The surface this nanobody covered was made of helices and a loop, and it mixed exposed aromatic rings with polar and charged side chains. It belongs to a Burkholderiales protein annotated as a restriction system protein with an Mrr-like N-terminal domain. All binding effects described here came from structure prediction, as did the structures, with nothing measured in a lab.

Target sequence: MKTNYSTIDHAICAAIYSGADNFTRLTTQRSVMDLADSIAGQENTQPRKGYAPVFGWRILDRRLQALRKAGRIIYKGGRWQITTTPSCDDVGGEKP

Starting nanobody: EVQLVESGGGLVQAGGSLRLSCVASGIGASLEFAAWYRQPPGNERDWVATISLRETKYADSVKGRFTVSRDNAKNTLYLQMNSLEPEDTATYYCWDHLDDIWGQGTLVTVSS

Predicted structure:
């Protein structure tokens, strides 16, 4: 069963809306990072020689890029911003 | 626009120490989520250590011998390498996650 990203994507968008609008600030948000760390932990059950482990902030970055590609957020002036329509609640799960 | 420059590499005898530096410059440059990698001659680039605001982690092969640190005022990442072994011979690169850029590398050669 593939990972459902809808919960973390919603948390990311909520955090951006509330003012955590850059990568560093997002990594301070427990509502986001508890989820990101859990996903990273699932990926780290099969470590690979020569590779860095998956960090929660890498998961956060992947979801930010997916949300941007889906048109739900934009990156401008070093800040993430929610698009005016539609809301981030519409960004359901997206395959990695 | 953002650039990373590594320095501090050189030739050292086995058992010795070196300290590498990586200076980030340019508008918006930071090393808040950064890493060291190394590429042994003729081999793929291997992960060495990662530092973020929340944690620092090391590859098993360097744990206990290498220490990564950051000086935010100087926008500089350091790699202190102790108890060096010939297997540590490589070009060492720093990587900045936020800008997804690499430095040009600094060569470390450890002789027996």

Numbering is sequential along each chain, with no antibody scheme. The target's helices supplied F23, T24, T27, M33, D37, W57, R58 and D61, and its loop supplied G50, Y51, A52, P53 and F55. Substitutions always refer to the binder, and each step was compared with the reference, meaning the best design up to that point.

The first step, F33Q with L53F, gave a far poorer predicted binder. In CDR1, F33 had rested against target F23, T27 and W57, while L53 in CDR2 only grazed T24 and T27. The variant could not be placed reliably. Losing a ring between target aromatics was a plausible cause, though added bulk at 53 may have contributed.

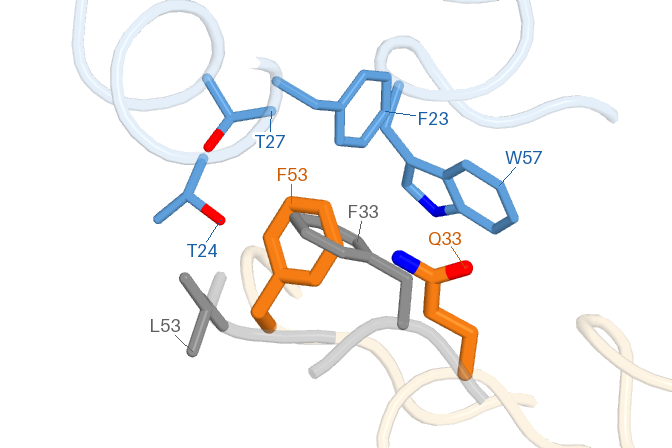
F33Q and L53F near target F23, T24, T27 and W57, with old side chains gray, new ones orange and target residues blue. The close-ups each come from a single predicted structure, whose polar contacts are dashed; the discussion ignores those that don't recur across predictions.

E55Y, W95A and H97K together were computed to be strongly unfavorable. E55 in CDR2 had lain against target F55. In CDR3, W95 had brushed W57 and R58, and H97 had met F23, W57 and D61. No dependable pose emerged, so any of these substitutions could have been responsible.

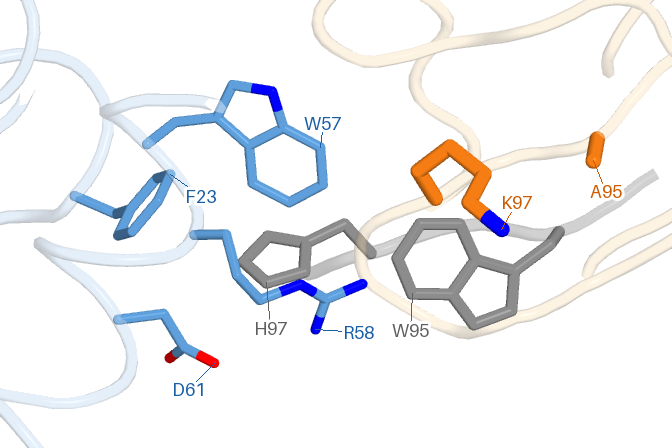
H97K and W95A with target F23, W57, R58 and D61.

With L53S and T56I in CDR2, predicted affinity was higher, and both entered the reference. Serine gave up leucine's faint contact with target T24 and T27, and neither residue at 56 engaged the target. Binder R54 gained a hydrogen bond to the T27 backbone, while S52 lost its packing against target W57. The loop may have settled differently.

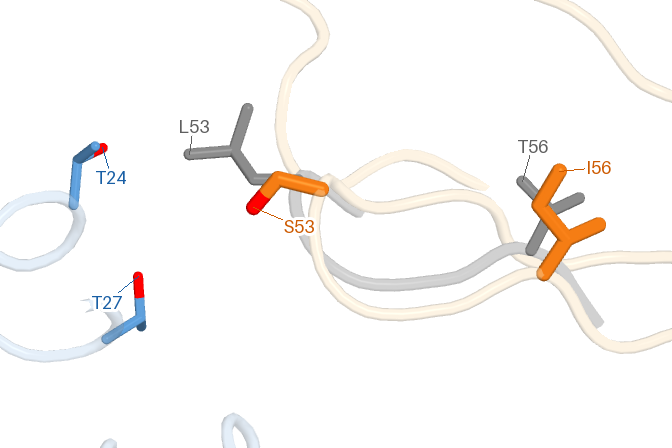
L53S and T56I, shown with target T24 and T27.

T50Y plus K57F, also in CDR2, was predicted to be highly deleterious. T50 had touched target F55 and W57, and binder K57 had leaned on F55. The variant had no trustworthy placement; perhaps the new rings crowded the target's own.

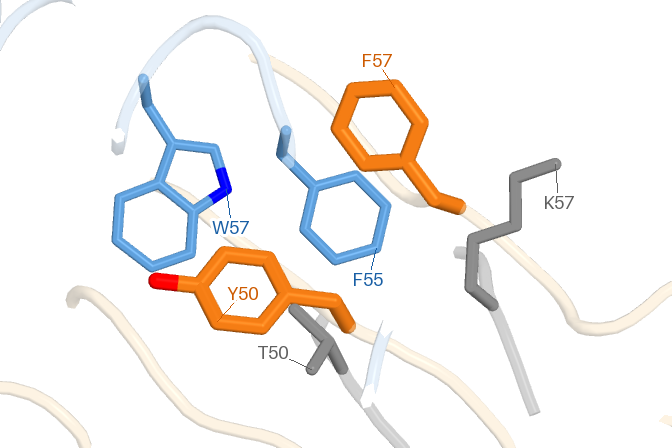
T50Y and K57F beside target F55 and W57.

S30N, L31F and H97F made a better predicted binder and were carried forward. CDR1 positions 30 and 31 had no lasting target contact before or after. F97 kept histidine's contacts with target F23, W57 and D61 and added R58. A nonpolar ring can suit both aromatic neighbors and an arginine, making F97 a likely contributor, although it was not tested alone.

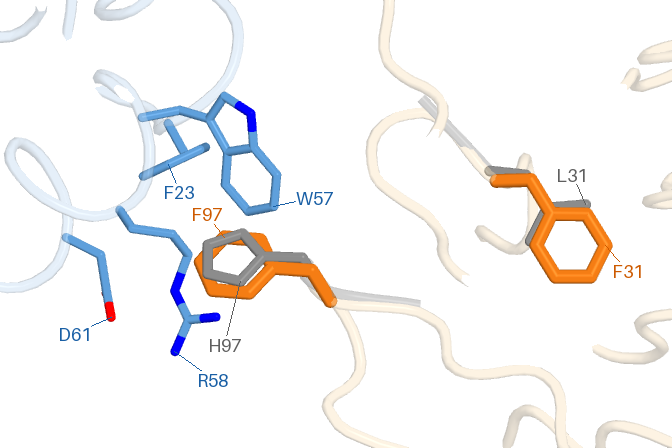
H97F and L31F, with target F23, W57, R58 and D61.

The CDR2 pair S53T and Y58H was computed to be favorable and joined the reference. Threonine's extra methyl group came with a light touch on target T27, which serine had lacked. Position 58 stayed out of contact, so the interface offered little explanation for the gain.

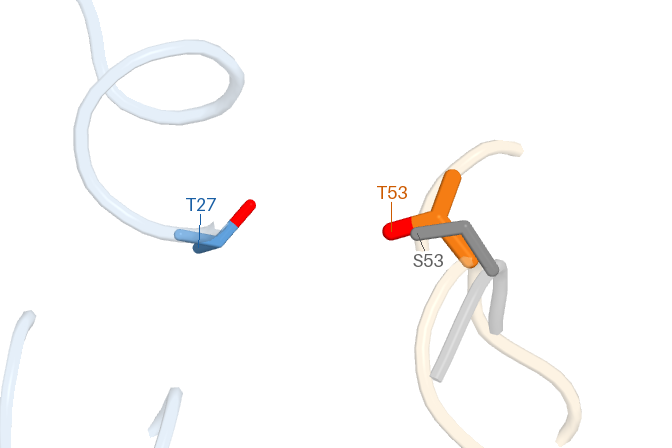
S53T next to target T27.

R54P with F97W lowered predicted affinity sharply. Binder R54 had lain along target M33 and formed a salt bridge with D37; proline lost both and merely skimmed W57. W97 kept the same partners as phenylalanine. Binder S52 gained a hydrogen bond to target W57, and E32 lost its packing against T24. The missing salt bridge was the clearest suspect, but the larger ring could not be cleared.

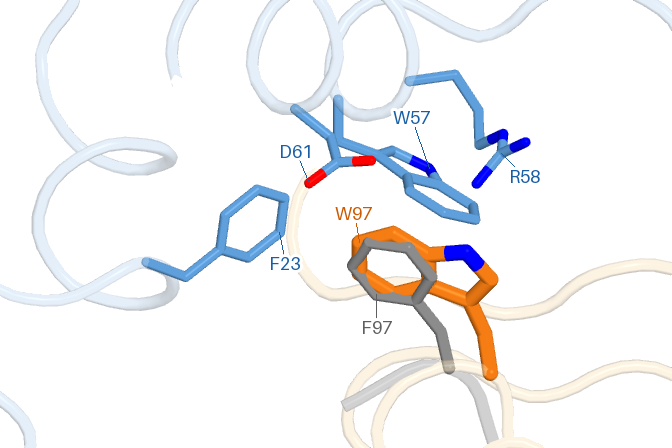
F97W among target F23, W57, R58 and D61.

E32Y, K57F and L98Y were expected to hurt badly. In CDR1, Y32 only grazed target T24, which E32 had nestled against and hydrogen-bonded. Binder F57 kept lysine's contact with target F55 but lost P53, and binder E55 came away from F55. In CDR3, Y98 kept leucine's contact with F23 and added a hydrogen bond to T24, which evidently did not rescue the combination.

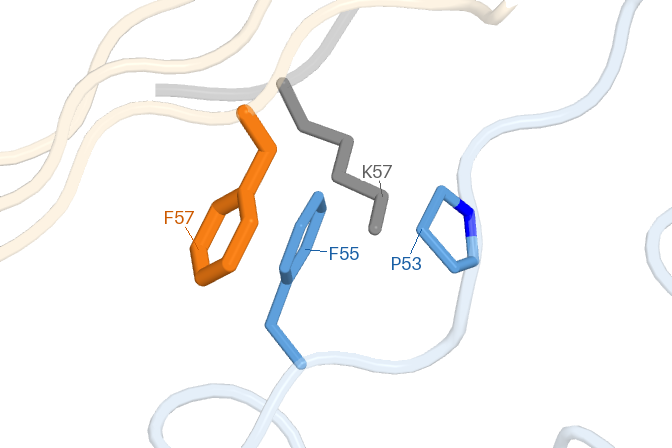
K57F with target P53 and F55.

F33I and R54Q yielded a much poorer predicted binder. Isoleucine still met target F23 and W57 but no longer reached T27. Neutral Q54 hydrogen-bonded to the T27 backbone in place of arginine's contacts with M33 and D37. Binder W95 pressed closer to target W57, apparently too little to offset the lost ring and charge.

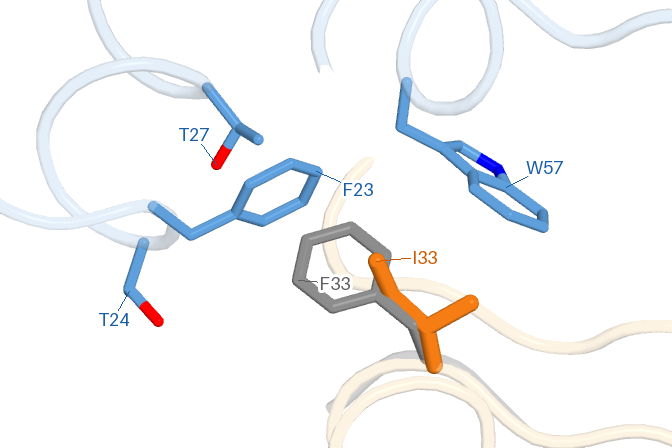
F33I near target F23, T24, T27 and W57.

S52P with F97Q was computed to be very unfavorable. In CDR2, S52 had only brushed target W57, whereas F97 had sat among F23, W57, R58 and D61. The prediction did not settle on a pose. Proline may have strained the loop, and glutamine offered no aromatic face.

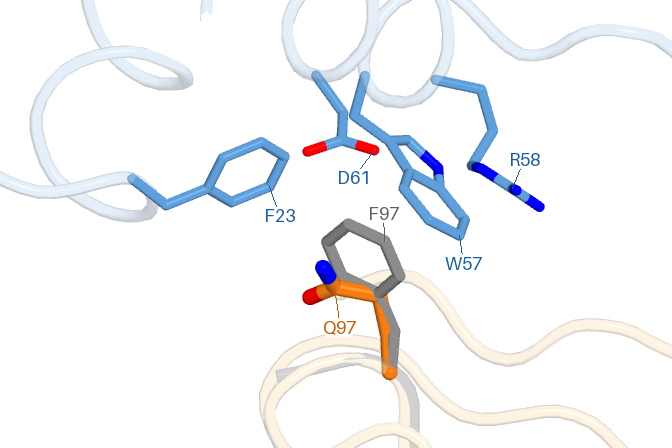
F97Q, overlaid on the earlier design's pose, with target F23, W57, R58 and D61.

After F31G and H58Y, the latter restoring the original tyrosine, predicted affinity was lower. Neither position engaged the target in either form, and binder T50 actually gained contact with target W57. The contacts did not explain the decline, though glycine might have loosened CDR1.

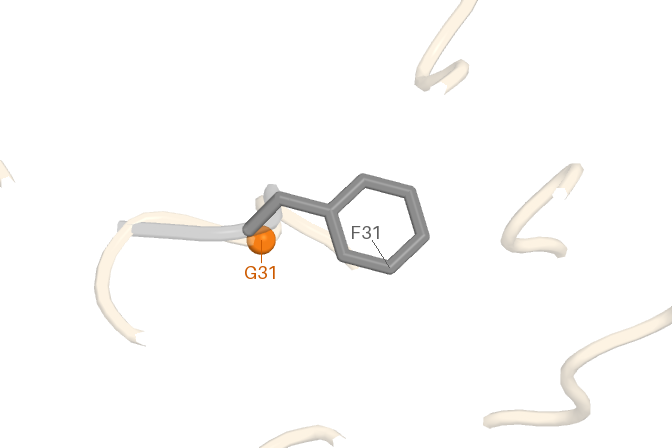
F31G, with no target residue near enough to draw.

E32Y, R54A and F97A were predicted to be severely deleterious. They removed the side chains that had hydrogen-bonded to target T24, paired with D37 and occupied the patch around F23 and W57. No credible pose was found, probably because so many supports went at once.

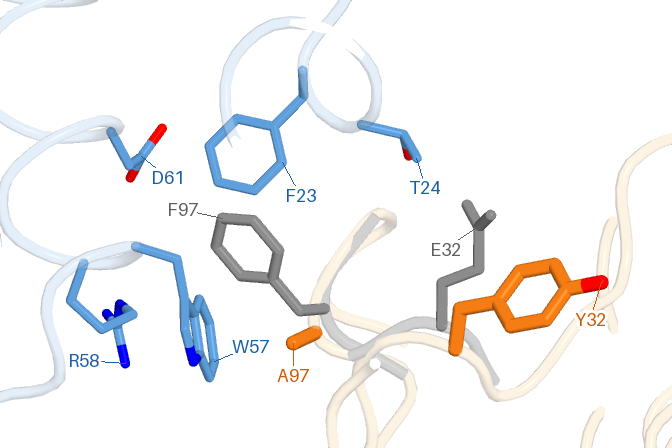
F97A and E32Y, superimposed on the earlier design's pose, with target F23, T24, W57, R58 and D61.

F33H with W95E was expected to hurt substantially. Histidine retained target F23 and W57 but, like isoleucine, lost T27. E95 replaced tryptophan's light contacts with a salt bridge to target R58. That pairing seemingly could not make up for putting more polar side chains beside an aromatic surface.

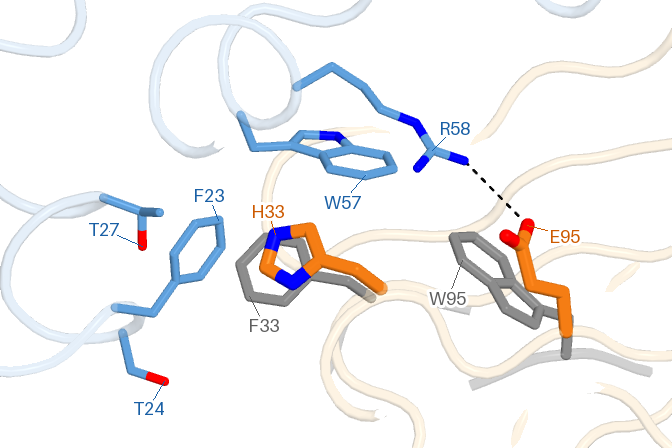
F33H and W95E with target F23, T24, T27, W57 and R58.

S52N and K57L gave far lower predicted affinity. S52 had skimmed target W57, and binder K57 had stretched across target P53 and F55. Without a reliable pose, the cause remained open. Branched leucine may have fitted less well than a flexible lysine, or asparagine may have been too large.

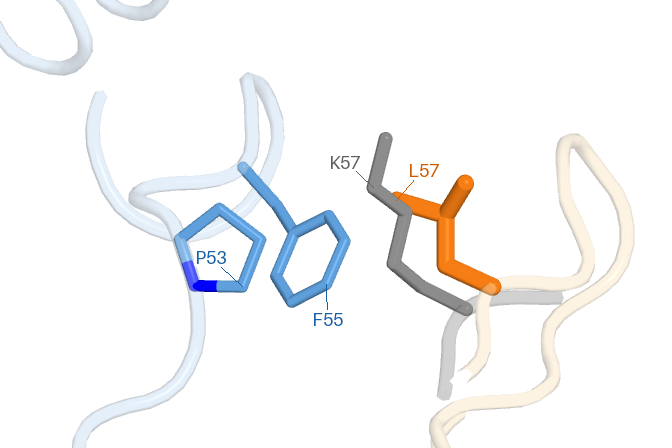
K57L beside target P53 and F55.

The CDR1 pair E32S and F33V was computed to be markedly unfavorable. Serine lost the hydrogen bond to target T24, and valine kept W57 but lost F23 and T27. Binder T53 gained a hydrogen bond to T27 and R54 a salt bridge to target D34, while binder E55 came close to the like-charged D37. Shorter side chains may have let the binder shift into a poorer fit.

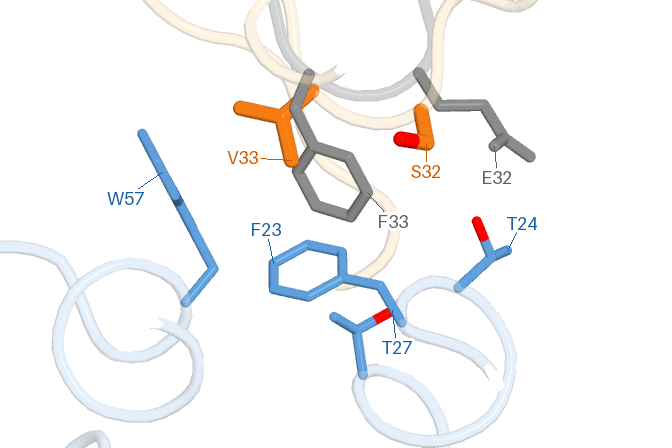
F33V and E32S near target F23, T24, T27 and W57.

S52R with F97Y produced a considerably poorer predicted binder, whose pose was uncertain. Arginine brought bulk and charge where serine had just reached target W57. Tyrosine added a hydroxyl to the ring that had met F23, W57, R58 and D61. Either could have disturbed the fit.

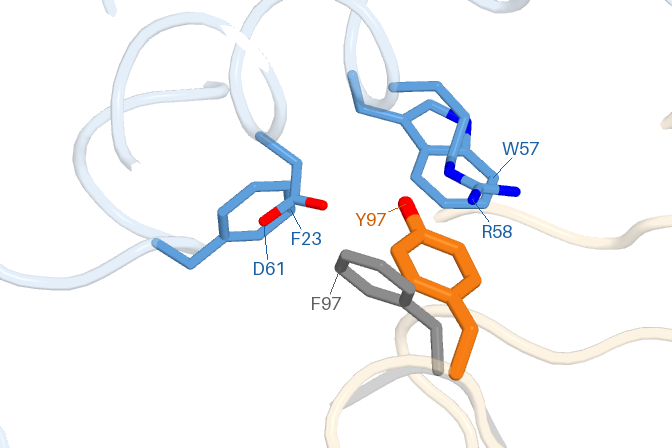
F97Y, placed on the earlier design's pose, with target F23, W57, R58 and D61.

The best design overall came from the sixth step and differed from the start by S30N, L31F, L53T, T56I, Y58H and H97F. It was a far better predicted binder than the starting nanobody, with moderate confidence in its modelled interface.

Final nanobody: EVQLVESGGGLVQAGGSLRLSCVASGIGANFEFAAWYRQPPGNERDWVATISTREIKHADSVKGRFTVSRDNAKNTLYLQMNSLEPEDTATYYCWDFLDDIWGQGTLVTVSS

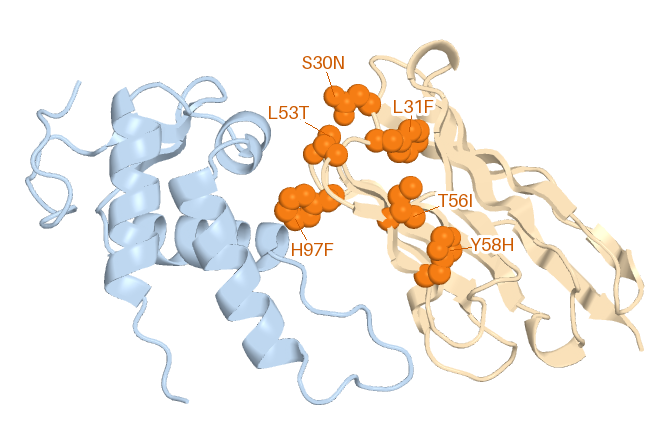
The final complex, with the target pale blue, the binder pale orange and side chains that differ from the start as orange spheres.

Because every step combined substitutions, the preferences that emerged were inferences. The predictions favored phenylalanine at binder positions 33 and 97, covering target F23 and W57, with F33 also reaching T27 and F97 reaching R58 and D61. Leucine at 98 added nonpolar contact with F23. Around these, they favored glutamate at 32 to hydrogen-bond with T24 and arginine at 54 to meet M33 and D37.

On the target's loop, binder T50, E55 and K57 lay against F55, with K57 also touching P53 and E55 hydrogen-bonding to the helical W57. Framework W47, never varied, lay along Y51, A52 and P53 and made a backbone hydrogen bond to G50, which binder D46 also touched.

The predictions favored keeping positions 50, 52 and 53 small and retaining tryptophan at 95. They argued against replacing either central phenylalanine, even with the other rings tried, removing the charge at 32 or 54, or swapping the lysine at 57 for a hydrophobic residue, even when a variant gained a new hydrogen bond or salt bridge.